# Fitting a nanobody around a target tryptophan

A tryptophan, with its broad indole ring, sits in a loop of our target, a Gnk2-homologous domain-containing protein from Amygdaloideae. Nearby lie an aspartate and a second loop carrying proline, lysine and phenylalanine. The binder is a nanobody of 116 residues. All structures and outcomes here are computed rather than measured, so each verdict on binding is a prediction.

Target sequence: MFYMWNVQEVDDPMPFNAKVKELLSGLSTKASSNPKFYATGELELSSSETLYALTQCTWDLSSSNCKKCLDNAISELPNCCDAKRGGRVVGGSCNFRYELYPIVDP

Starting binder: EVQLVESGGGLVQAGGSLGLSCSASGLTSSILAMGWYRQAPGKQREFVARINRDGDTMYADTVKGRFTISRDNAKNTVYLQMNSLKPEDTAVYYCSSGTYSQKEYWGQGTLVTVSS

Co-folded model of the target and the binder:
């Protein structure tokens, strides 16, 4: 597993970390059933902040193995990205990213 | 880097069968999966079926039980056997492939017309 994170932290970690897991878990399901093996989504945290995320699997996985890969990557959140304003976990066959700004990376 | 060539399209009566094939050439070692999409006149292109190197398949709900995707691992060729065809299956069928770089390659398309 390869981790990347924004060094800036949020003020209230417990509800934030729960929202990150919530969004990514939903996107794990969406990506694994999508024929392109990717999903993006957003979750409003407040009137001024929105959580943005993406999940992806490589196309050599089955749908069930894509879901397993992403769920395993999401389980690394405490080790990667606890309370961080952005984070990414990259495995050999799947990855996710979340940020507090839209992900428009070409 | 990857070229895809479809064949097998044509006119068939409802209830009939038709087989499509798609051959890949070029940098075929980079291909992780191959599949089929289709586009009917006035509609968006839609997913039909996909198969990866290990033989894992995915099908659109609208074709499950009627269509079978398969591949010849040695020839980088994917096949779509279409049975119990309906007029709503009429479309241009496109072969697709995905690679390590998340890049998709597409064929030129082959027309399937199902008459009532």

Numbering runs sequentially along each chain, without an antibody scheme. Initially, binder L32 in CDR1 rests against target W59 and D60, and framework F47 meets target P35. In CDR2, R50 and N52 hydrogen-bond to the target backbone, D56 touches target S62, and M58 covers target P35 and F37. In CDR3, E104 contacts target W59 and forms a salt bridge with target K36.

Each mutant is compared with the template, meaning the best design so far.

## The three binder loops around target W59 and S62

Problem: Does A33I make the binder–target association less stable?

Solution: No, the predicted association becomes more stable. Alanine at this CDR1 position only grazes target W59, whereas isoleucine packs against it, probably burying more of the ring. Binder R50 gains packing with target P35, and binder Q102 with target W59, while binder N52 loses its packing with target D60. This mutant becomes the template.

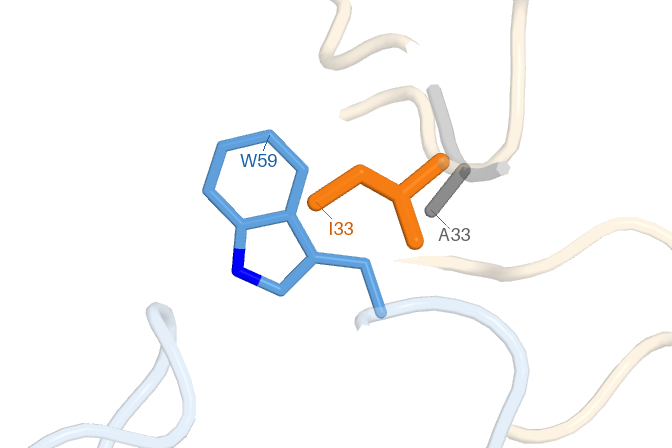
A33I beside target W59, with the old side chain gray, the new one orange and target residues blue. Only one of the repeated predictions is pictured each time, with dashes for its possible hydrogen bonds; the text counts only contacts that most of the models share.

Problem: Does Y100M weaken or strengthen the binder's grip?

Solution: Neither, the modelled grip is essentially unchanged. At this stage neither tyrosine nor methionine keeps a steady target contact from this CDR3 position, so there seems little to gain or lose. The template keeps Y100.

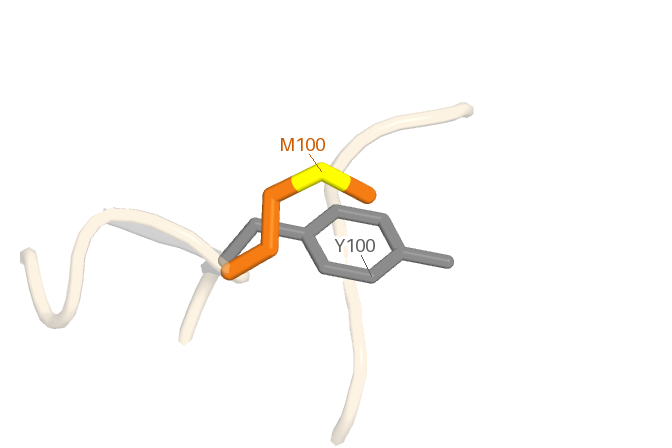
Y100M, with no target residue near enough to draw.

Problem: Is the D56Y mutant a stronger binder than the template?

Solution: No, it is predicted to be weaker. Both aspartate and tyrosine at this CDR2 position lie against target S62, so the contacts do not explain the loss. A small charged group may suit that polar spot better than a bulky ring. D56 stays.

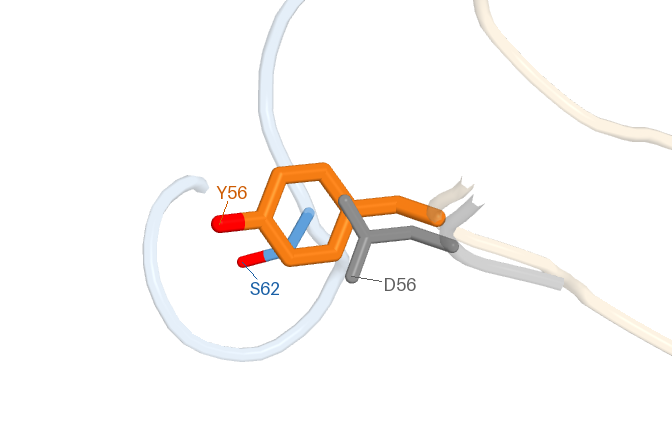
D56Y next to target S62.

Problem: Does G98T+T99P favour or disfavour binding?

Solution: It strongly disfavours predicted binding. Both original CDR3 residues only brush target W59, yet the mutant has no reliable bound arrangement. Replacing glycine adds bulk and proline restricts the backbone, so either edit could distort the loop. Neither is kept.

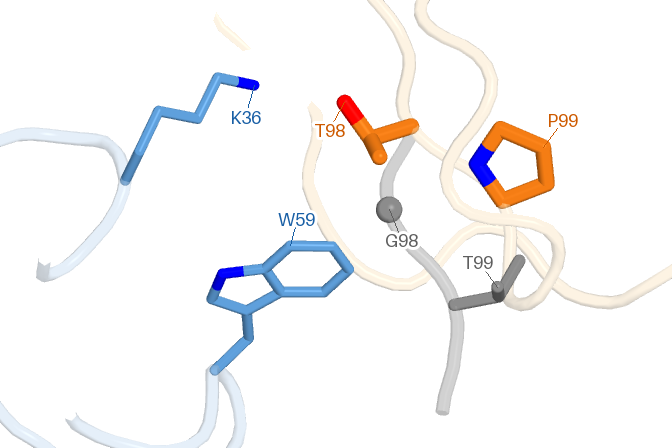
G98T+T99P with target K36 and W59.

Problem: Does the I33W mutant lose affinity for the target?

Solution: Yes, much of the predicted affinity is lost. Binder I33 sits against target W59, but with tryptophan in its place the binder cannot be positioned with confidence. The space that accepts isoleucine is probably too tight for a rigid double ring. I33 stays.

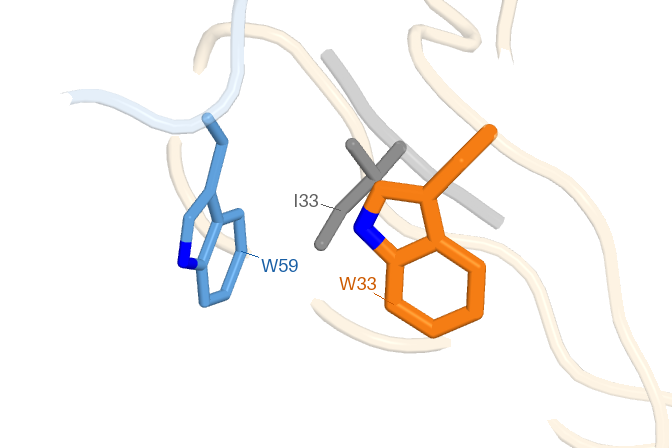
I33W beside target W59.

Problem: Does D56T make the association less stable?

Solution: Yes, the computed association is far less stable. Binder D56 touches target S62, while the threonine mutant finds no convincing placement. Since tyrosine and the much smaller threonine both do worse here, size alone is an unlikely cause, and aspartate's charge or its effect on loop shape may matter. The edit is dropped.

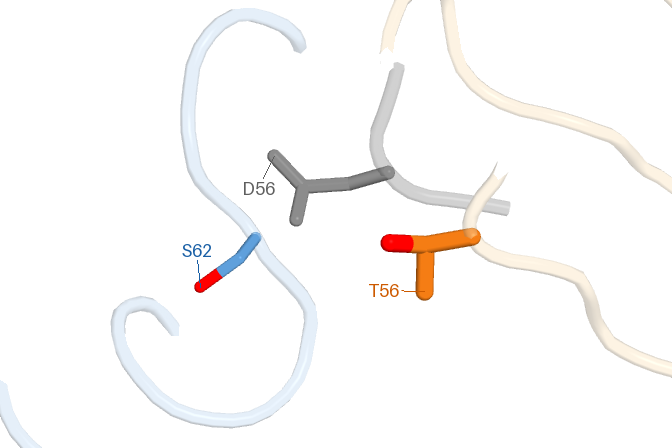
D56T next to target S62.

Problem: Does I33M+K103Q weaken or strengthen the grip?

Solution: Neither, the expected grip is about the same. Methionine packs against target W59 as isoleucine does, suggesting that a flexible hydrophobic chain also fits. In CDR3, position 103 only skims that ring, whether it is lysine or glutamine. The template is unchanged.

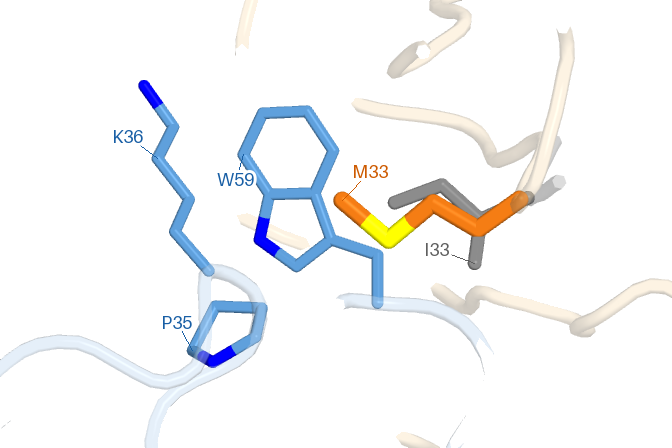
I33M with target P35, K36 and W59.

## CDR2 and its neighbours along target W59 and D60

Problem: Is the N52P mutant a stronger binder than the template?

Solution: No, it is predicted to be far weaker. Binder N52 hydrogen-bonds to the backbone of target D60, and the mutant yields no trustworthy complex. Proline cannot donate a hydrogen bond and may also bend CDR2, either of which could explain the loss. N52 stays.

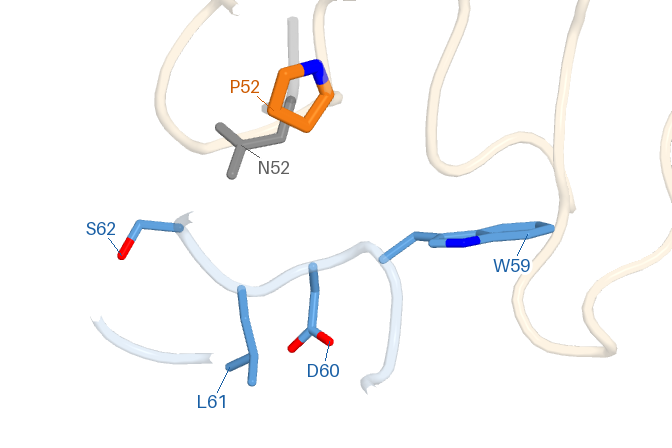
N52P with target W59, D60, L61 and S62.

Problem: Does N52W+M58Q+Q102Y favour or disfavour binding?

Solution: It heavily disfavours modelled binding. In the template, binder N52 bonds to the backbone of target D60, binder M58 lies along target S33, N34 and P35, and binder Q102 meets target W59. The mutant has no dependable placement. Losing the asparagine's bond is a plausible cause, but the three edits are not tested separately here. None is kept.

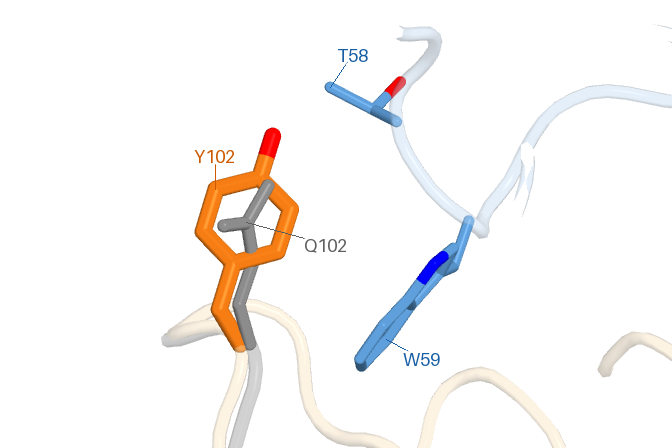
Q102Y near target T58 and W59, with the mutant overlaid on the earlier design's pose.

Problem: Does the L32K+I33V+D56N mutant lose affinity?

Solution: Yes, predicted affinity falls sharply. In the template, binder L32 and I33 both cover target W59, L32 also meets target D60, and binder D56 touches target S62. How the mutant would sit is unclear. Lysine brings charge to a hydrophobic contact, valine shortens another, and asparagine removes a negative charge, so any of them could contribute. The template stands.

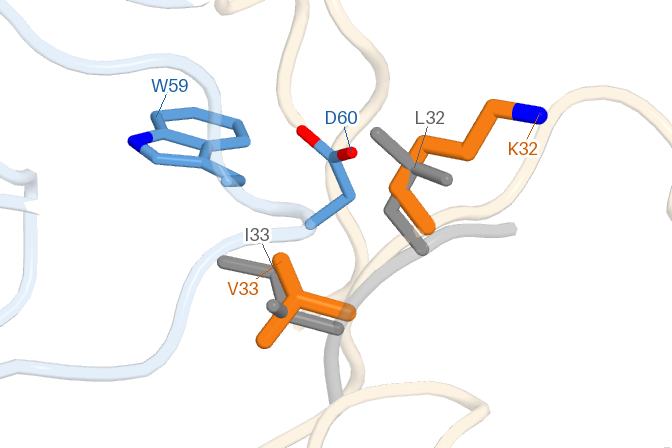
L32K+I33V beside target W59 and D60.

Problem: Does I33D+K103Y make the association less stable?

Solution: Yes, it is predicted to be far less stable. Binder I33 presses against target W59 while binder K103 hardly reaches it, and the mutant settles into no clear binding position. Aspartate is the likelier culprit, because burying a charge against the ring would be costly, but the tyrosine cannot be ruled out. Both edits are dropped.

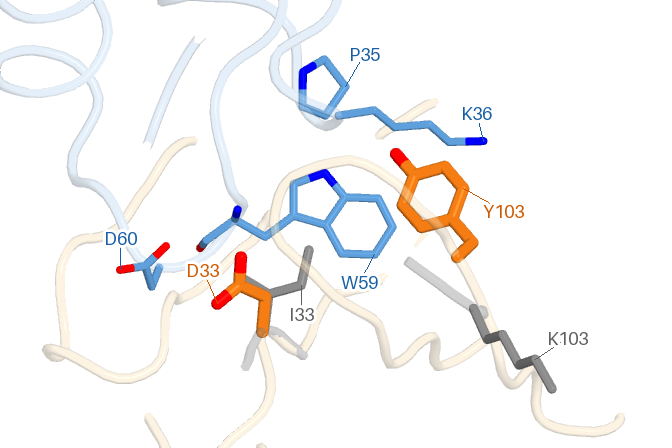
I33D+K103Y near target P35, K36, W59 and D60, overlaid on the earlier design's pose.

## CDR3 and its neighbours along target Q56 to D60

Problem: Does L32V+Q102R weaken or strengthen the grip?

Solution: It strengthens the predicted grip. Valine preserves leucine's contacts with target W59 and D60. Arginine keeps glutamine's packing against W59 and adds hydrogen bonds to the backbone of target K36 and C57. Elsewhere, binder Y37 now meets target K36, and binder Y100 settles against target T58 and D60. Arginine's longer reach plausibly helps, although neither edit is tested alone. Both enter the template.

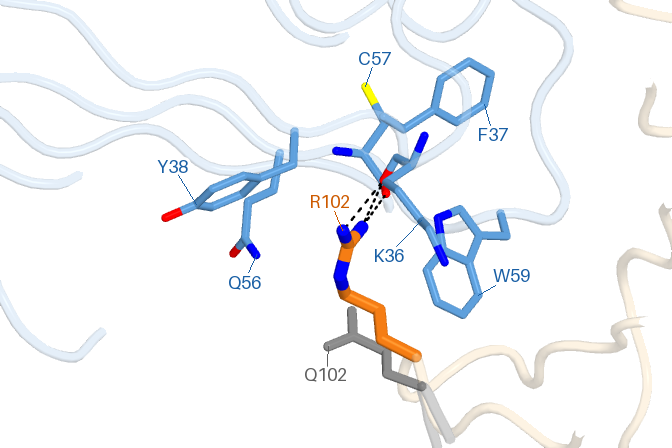
Q102R among target K36, F37, Y38, Q56, C57 and W59.

Problem: Is the V32I+Y100E mutant a stronger binder than the template?

Solution: No, it is computed to be about equivalent. Isoleucine covers target W59 and D60 as valine does. Glutamate gives up the tyrosine's packing with target T58 and D60 and its hydrogen bond to the backbone of target G92. Binder Y37 also loses touch with target K36, while binder N52 gains a bond to the backbone of target W59. The changes may offset one another, or the lost contacts may count for little. Neither edit is kept.

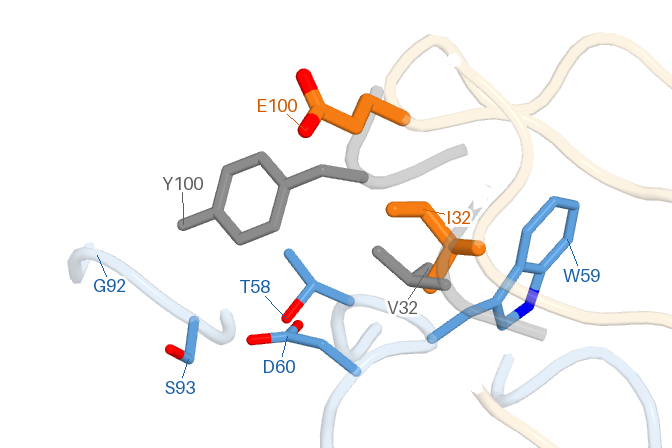
V32I+Y100E with target T58, W59, D60, G92 and S93.

Problem: Does R50K+Y100M+R102Y favour or disfavour binding?

Solution: It favours predicted binding. In CDR2, lysine retains arginine's bond to the backbone of target P35 and its packing with target P35 and F37. Binder M100 still meets target T58 and D60, without the bond to target G92. Binder Y102 lies along target Q56, C57, T58 and W59, keeping the backbone bond to C57 but losing the one to K36. Its packing is broader, yet the gain can be assigned only to the three edits together. All enter the template.

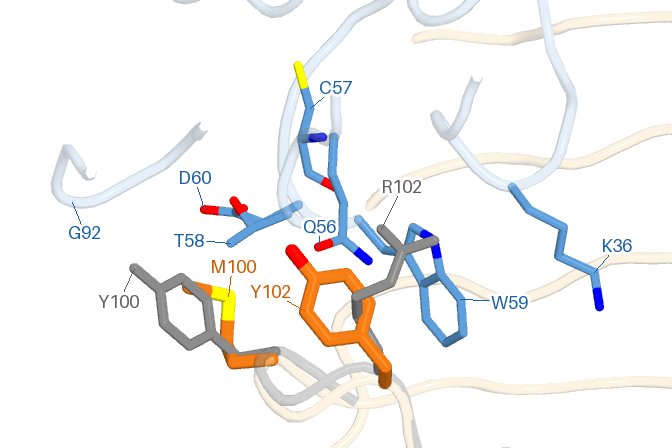
Y100M+R102Y with target K36, Q56, C57, T58, W59, D60 and G92.

Problem: Does the Y102R mutant lose affinity?

Solution: No, modelled affinity is preserved. Arginine trades tyrosine's wider packing for a renewed bond to the backbone of target K36, and both residues touch target W59 and bond to target C57. This reversal suggests that the previous gain owes more to R50K, Y100M or their combination than to the tyrosine, though the contacts do not show why. The template keeps Y102.

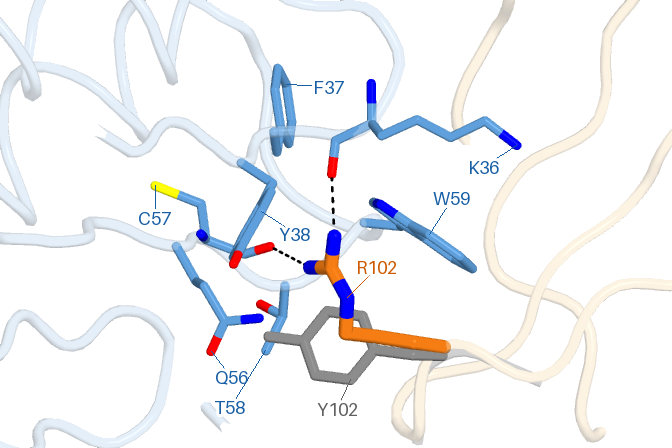
Y102R among target K36, F37, Y38, Q56, C57, T58 and W59.

Problem: Does G98V make the association less stable?

Solution: Yes, the expected association is far less stable. Binder G98 makes only glancing contact with target W59, but valine leaves the binder without a credible fit. Both mutants with a branched side chain here fare badly, suggesting that CDR3 needs glycine's small size or backbone freedom. G98 stays.

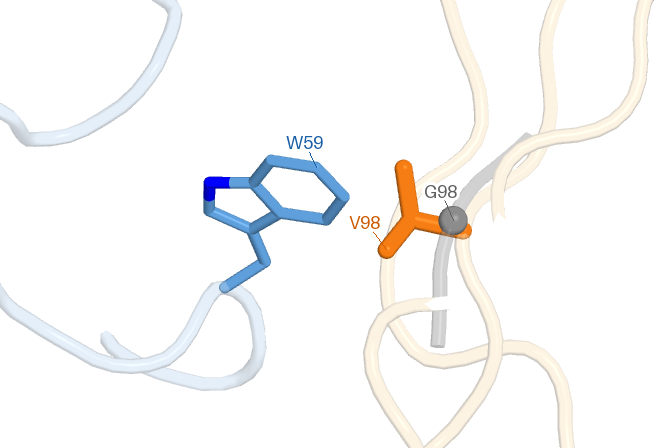
G98V beside target W59, overlaid on the earlier design's pose.

## The whole interface

The best design carries L32V+A33I+R50K+Y100M+Q102Y. It is predicted to bind far better than the starting nanobody, and its interface is modelled with confidence.

Final binder: EVQLVESGGGLVQAGGSLGLSCSASGLTSSIVIMGWYRQAPGKQREFVAKINRDGDTMYADTVKGRFTISRDNAKNTVYLQMNSLKPEDTAVYYCSSGTMSYKEYWGQGTLVTVSS

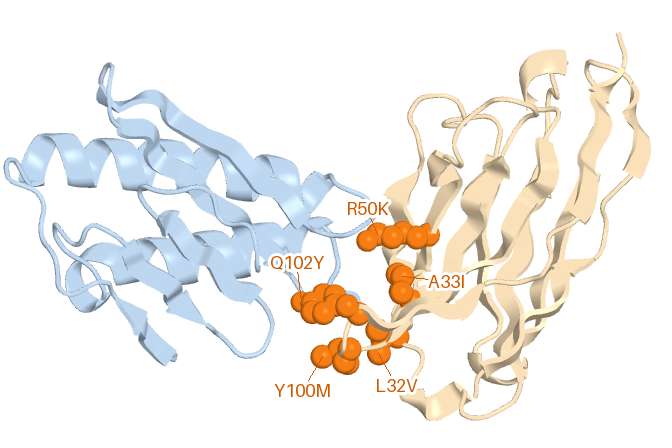
The final complex, with the target pale blue, the binder pale orange and side chains that differ from the start as orange spheres.

The predictions favour surrounding target W59 with medium-sized hydrophobic side chains: valine or isoleucine at binder position 32, and isoleucine or methionine at 33. At binder position 102, tyrosine and arginine serve about equally, each touching the ring and bonding to the backbone of target C57. Binder positions 100 and 103 appear more tolerant.

Around this centre, the favoured binder keeps K50 and N52 for hydrogen bonds to the target backbone, and D56 beside target S62. Binder F47 and M58 cover target P35, while binder Y37 and E104 meet target K36, although none of these four is tested alone.

The predictions argue against tryptophan, and probably a negative charge, at binder position 33, against proline at 52, and against tyrosine or threonine at 56. They also favour leaving binder G98 as glycine, however little of the target it touches.